# A minibinder for an AbrB-family DNA-binding domain

A protein surface that mixes aliphatic side chains with charged and polar ones poses a problem of compromise. Covering its nonpolar groups releases water favorably, but every polar group buried along with them needs a new partner. The strands and loops of this target, a looped-hinge helix DNA-binding domain protein of the AbrB family from Bacillaceae, offer such a mixture.

Target sequence: MEQYKCKELNKSGIVILPKKWRDRFALKPGNLVDLEYDNSAIVIKKHMHETKNNSRVINEEGSVLLPMELRNLMGLTPQDEFCLYIDEDNERFIVKAN

Starting binder, an 87-residue miniprotein: GYKMKKLIVVIIAYEGRNLLRIEAKNIKDVLKVLKERNITIEDLKEIIDNYPGYFIRLMLKDLETGDYEEGEEFTEEEFIALLKAAQ

All structures and binding effects here are computational predictions, with no experimental measurement behind them. Each variant is made from, and compared with, the best design so far, called the template. The first template is the starting binder, which has no reliably modelled position on the target.

## Binder strands 4 and 3: positions 70 and 57

With E70R in place, the target is predicted to be engaged less well than by the template. The mutation reverses a charge on binder strand 4. Neither the glutamate nor the arginine form docks convincingly, so no contacts can explain the difference, and Glu70 stays.

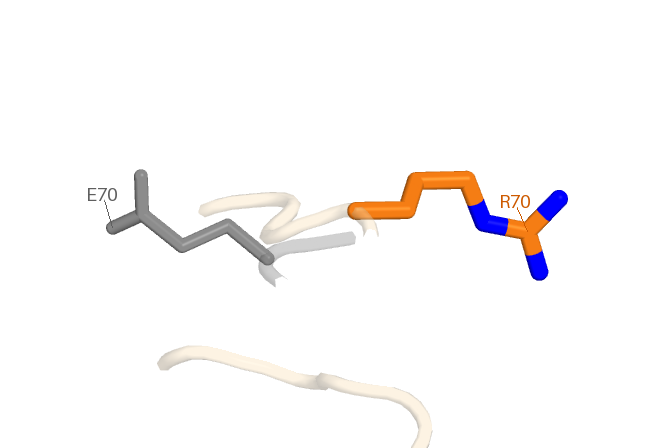
E70R, with the old binder laid onto the new pose, the old side chain in gray and the new in orange; target residues, blue in these close-ups, are too distant to be drawn here. Throughout, dashed lines are the polar contacts of just the one model drawn; the text follows the consensus of the predictions, so the two can differ.

With R57I, the modelled complex seems far more tightly bound. The binder now takes up a defined position, although Ile57, on strand 3, only grazes target Ser12 and Ile14. Such light contact hardly accounts for so large a gain. Possibly the long, charged arginine obstructs the approach to a partly nonpolar surface, whereas isoleucine is compact and well suited to a strand. This variant becomes the template.

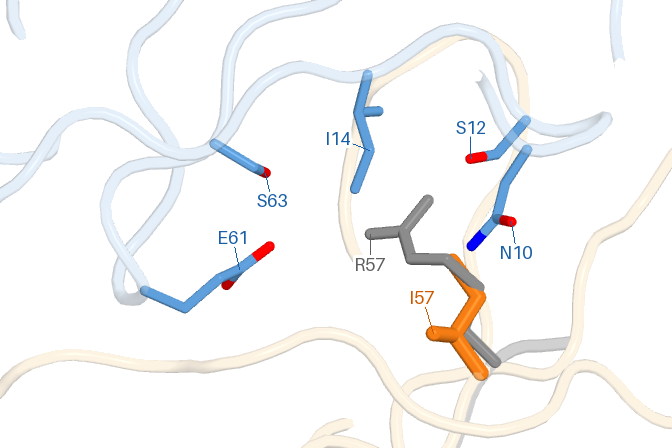
R57I, with target Asn10, Ser12, Ile14, Glu61 and Ser63.

## Binder strand 2 and the adjoining loop

Against the target, R21Q makes for a worse predicted binder. Arg21, on binder strand 2, lies against target Glu60, while Gln21 merely brushes Glu60 and Glu61. The shorter side chain presumably covers too little of this acidic loop, and the template keeps its arginine.

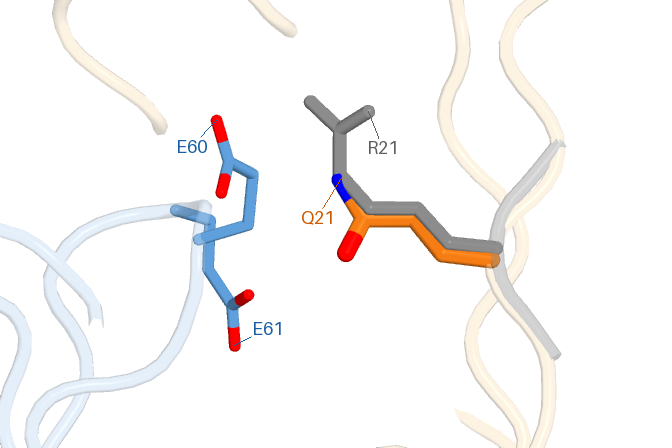
R21Q, with target Glu60 and Glu61.

According to the structural model, E15V decreases binding to the target. Binder Glu15 sits in a loop and touches target Leu65 lightly; valine makes no lasting contact. Binder Arg21 gains a salt bridge to target Glu61, but binder Asn18 stops packing against target Asn59. A β-branched residue may alter the loop enough to disturb its neighbor, and the mutation is dropped.

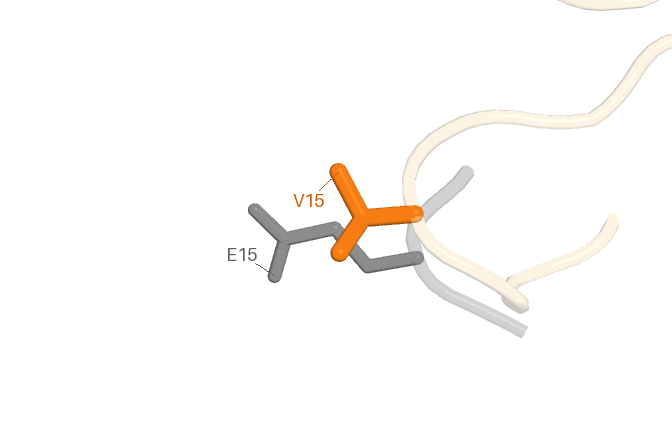
E15V, with no target residue near enough to be drawn.

## Facing the target's N-terminal strands and loop

In terms of binding the target, E70I presumably makes the binder superior to the template, as modelled. Glu70 forms a salt bridge with target Lys7 and a hydrogen bond with Asn10, while lying against Lys7, Ile14 and Ile16. Ile70 gives up both polar bonds and packs against Asn10, Ile14 and Ile16, and binder Glu73 gains a hydrogen bond to target Asn10. The likely lesson is that two target isoleucines are better covered by hydrocarbon than by a charged group of either sign, even at the price of a salt bridge. E70I joins the template.

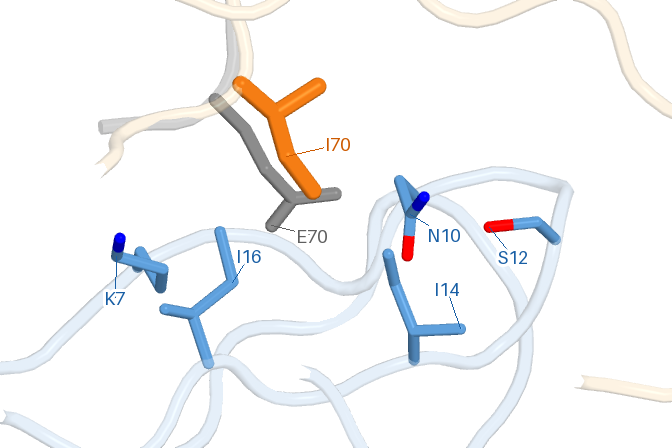
E70I, with target Lys7, Asn10, Ser12, Ile14 and Ile16.

In the E73D variant, the predicted interaction with the target is weakened. Glu73, also on binder strand 4, rests against target Asn10 and Lys11 and hydrogen-bonds to Asn10, Ser12 and the backbone of Lys11 and Ser12. Aspartate has the same charge but is one methylene shorter, and it keeps only faint contact with Asn10 and Lys11. Charge alone is apparently insufficient when the carboxylate cannot reach the loop, so Glu73 stays.

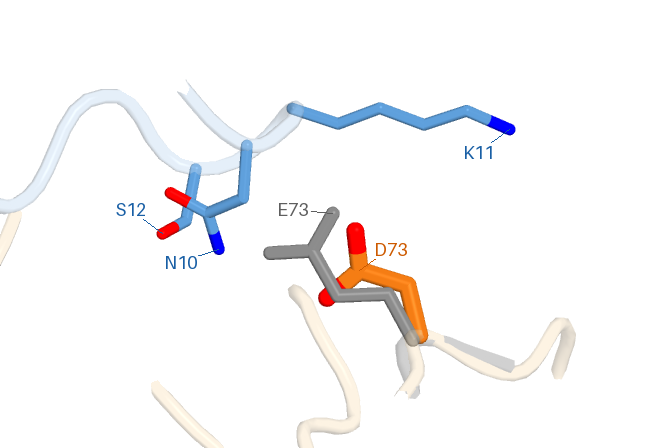
E73D, with target Asn10, Lys11 and Ser12.

## Beside target Val57 and Lys11

With R17Y in place, the target is predicted to be engaged about as well as by the template. Arg17, on binder strand 2, skims target Val57 and Asn59, whereas the tyrosine ring settles against Val57. This closer contact brings no clear benefit, which suggests a tolerant position, and the mutation is not carried forward.

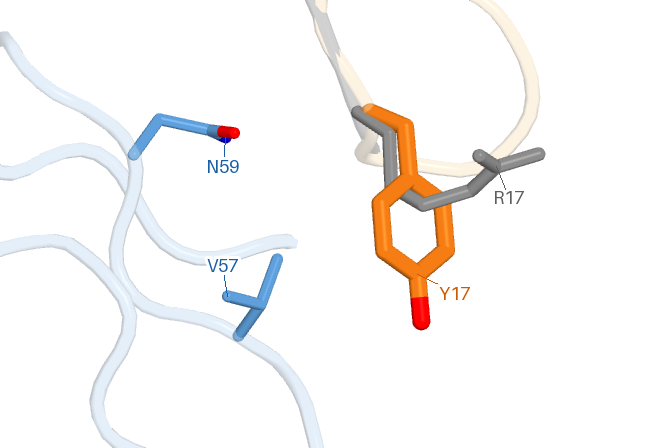
R17Y, with target Val57 and Asn59.

With F55W, the modelled complex seems about as tightly bound as before. Both rings, projecting from binder strand 3, lie against target Lys11 and Ser12, and in the variant binder Arg17 also packs against target Val57. Phenylalanine probably already covers what this loop offers to an aromatic ring, and it is retained.

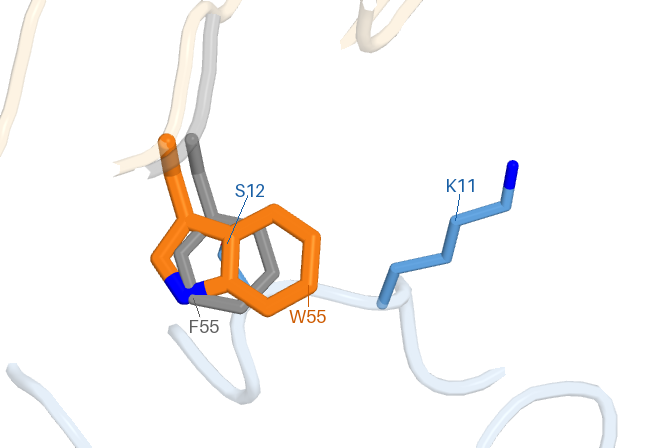
F55W, with target Lys11 and Ser12.

## Around target Ile16, Glu61 and Leu65

Against the target, Y68E makes for a much worse predicted binder. Tyr68, on binder strand 4, packs against target Ile16 and Glu61; with glutamate there, the binder no longer docks reliably. The mutation removes a broad ring and would put a negative charge beside both a hydrocarbon and another carboxylate, a plausible double penalty. The template is unchanged.

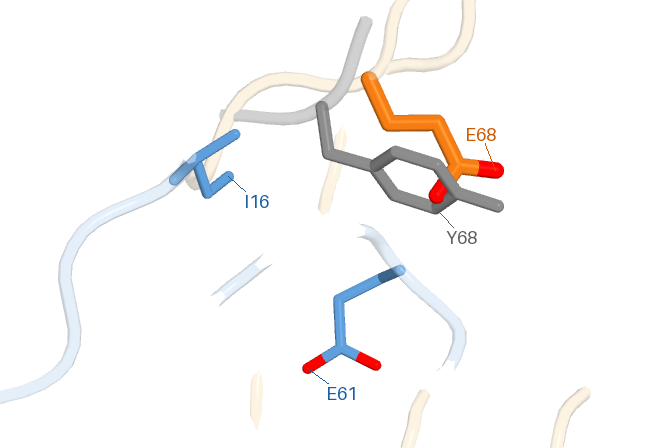
Y68E, with target Ile16 and Glu61.

According to the structural model, E15M leaves binding to the target essentially unaffected. Like glutamate, methionine at this binder loop position only brushes target Leu65. The salt bridge from binder Arg21 to target Glu61 appears again without evident reward. Together with the valine result, this suggests that a flexible side chain, unbranched near the backbone, matters more here than charge. Glu15 stays.

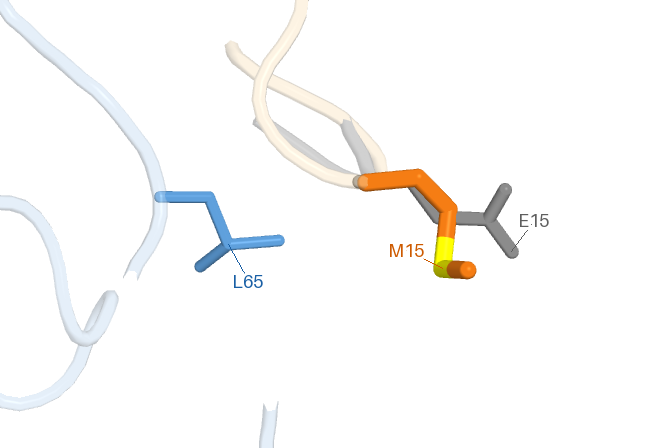
E15M, with target Leu65.

In terms of binding the target, Y68I is expected to make the binder inferior to the template. Isoleucine still meets target Ile16 and Glu61, but the surrounding contacts loosen. Binder Ile11 leaves target Glu61, binder Phe55 leaves target Lys11, and binder Asp67 loses its hydrogen bond to the backbone of target Lys19. The Arg21 salt bridge forms but does not compensate. Nonpolar character thus seems to do only part of the job of Tyr68, whose size and shape may help seat the whole sheet, and the tyrosine is kept.

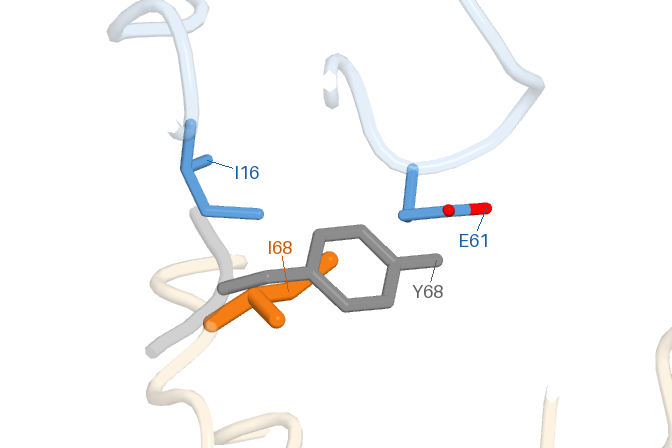
Y68I, with target Ile16 and Glu61.

In the N18H variant, the predicted interaction with the target is greatly weakened. Both asparagine and histidine, on binder strand 2, pack against target Asn59 and hydrogen-bond to Glu61. Binder Ile11 loses its contact with target Glu61, while binder Arg21 gains the salt bridge to it. These changes do not explain the size of the loss, though the bulkier ring may fit a close polar junction poorly. Asn18 remains.

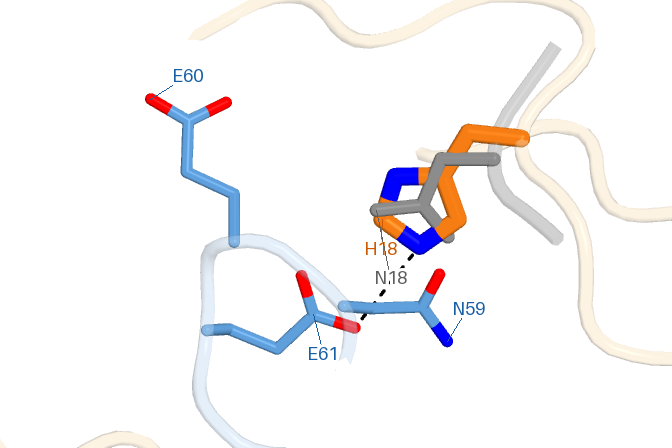
N18H, with target Asn59, Glu60 and Glu61.

With M59A in place, the target is predicted to be engaged far less well than by the template. Met59 extends from binder strand 3 to target Ile16 and Glu61. Alanine holds contact with neither, and binder Tyr68 also comes away from Ile16. Binder Arg17 and Arg21 gain their contacts with target Val57 and Glu61, respectively, to little avail. Truncation probably leaves a gap where methionine and tyrosine pack together on the target, so Met59 is kept.

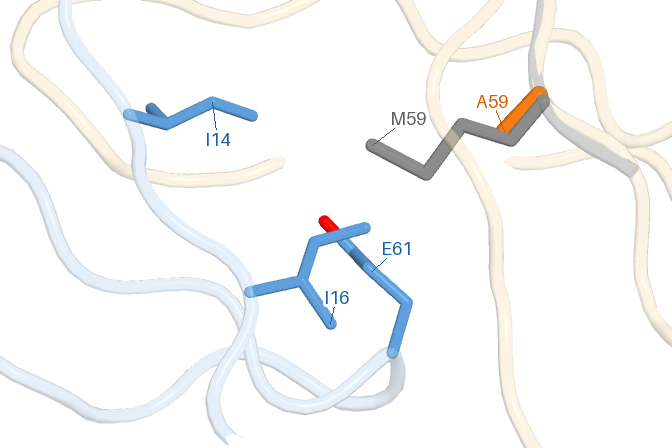
M59A, with target Ile14, Ile16 and Glu61.

## The two target loops and Ser63

With E73S, the modelled complex seems far more loosely bound. The hydrogen bonds from binder Glu73 to the target's Asn10–Ser12 loop give way to a model with no dependable binding position. Serine lacks both the length and the charge of glutamate, and it fares worse than aspartate, which lacks only the length. Both properties appear to count, and Glu73 stays.

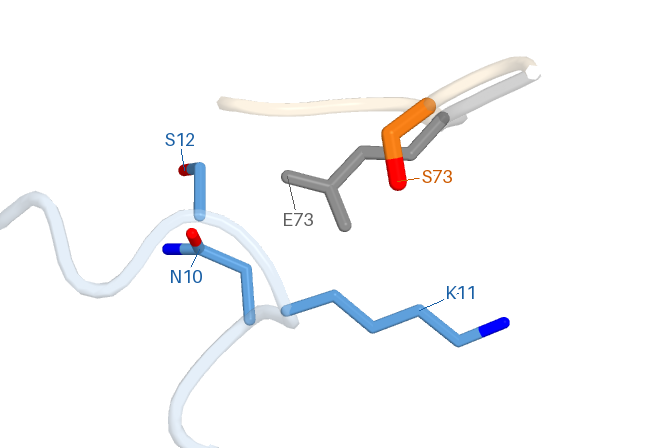
E73S, with target Asn10, Lys11 and Ser12.

Against the target, A13Q makes for a better predicted binder. Ala13, on binder strand 1, has no persistent contact, whereas glutamine reaches far enough to hydrogen-bond to target Ser63. Binder Arg17 also packs against target Val57, and binder Arg21 pairs with target Glu61. Since those two contacts also arise in variants that bring no improvement, the glutamine's own contact is the likelier source of the gain. A13Q enters the template.

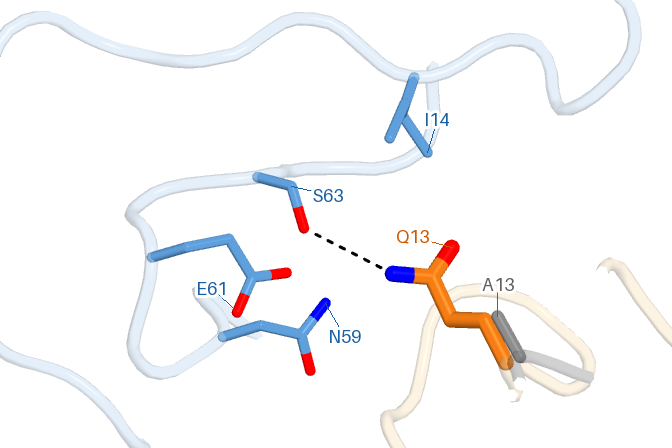
A13Q, with target Ile14, Asn59, Glu61 and Ser63.

According to the structural model, R21F leaves binding to the target about the same. Binder Arg21 packs against target Glu60 and forms a salt bridge with Glu61; phenylalanine lies against both without any charge pairing. Binder Asn18 gains a hydrogen bond to target Glu60, while binder Gln13 loses its bond to target Ser63. These exchanges may cancel. Given the earlier loss with glutamine, covering the loop seems to matter more at position 21 than positive charge does. Arg21 is retained.

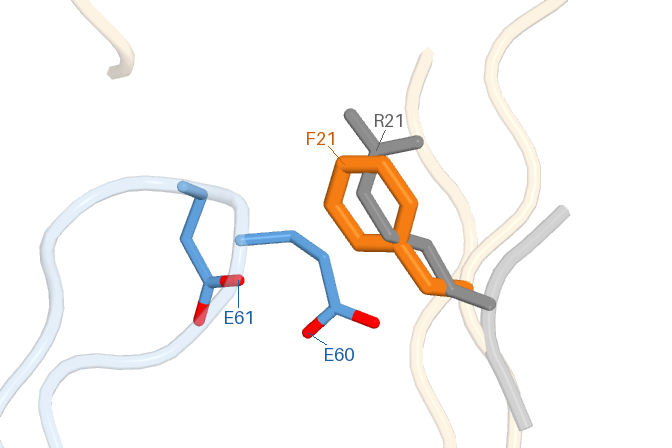
R21F, with target Glu60 and Glu61.

## The assembled interface

The best design overall carries A13Q/R57I/E70I. It is predicted to bind far better than the starting binder, and its interface is modelled with confidence.

Final sequence: GYKMKKLIVVIIQYEGRNLLRIEAKNIKDVLKVLKERNITIEDLKEIIDNYPGYFIILMLKDLETGDYEIGEEFTEEEFIALLKAAQ

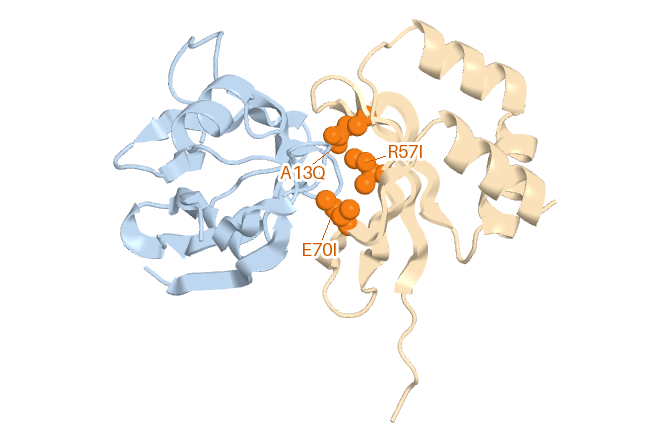
The whole final complex, with the target in pale blue, the binder in pale orange and the side chains that differ from the start as orange spheres.

The predictions favor a largely nonpolar center on the binder. Ile70 covers target Ile14 and Ile16, while the long Met59 and the aromatic Tyr68 span target Ile16 and Glu61. Isoleucine is strongly preferred to arginine at binder position 57, despite making little direct contact.

Around this center, the models favor polar groups of the right length. Binder Glu73 reaches the target's Asn10–Ser12 loop, and binder Gln13 reaches target Ser63. The small amide of binder Asn18 bonds to target Glu61, while the binder backbone at Gly16 and Asn18 bonds to target Asn59. There is more freedom at the binder's margins, where position 17 accepts arginine or tyrosine, position 21 arginine or phenylalanine, position 55 phenylalanine or tryptophan, and position 15 glutamate or methionine.

On these predictions, the binder should avoid charge at positions 57, 68 and 70, smaller side chains at 59, 68 and 73, histidine at 18, glutamine at 21 and valine at 15. An added salt bridge is not expected to make up for lost packing or a side chain that falls short of its partner.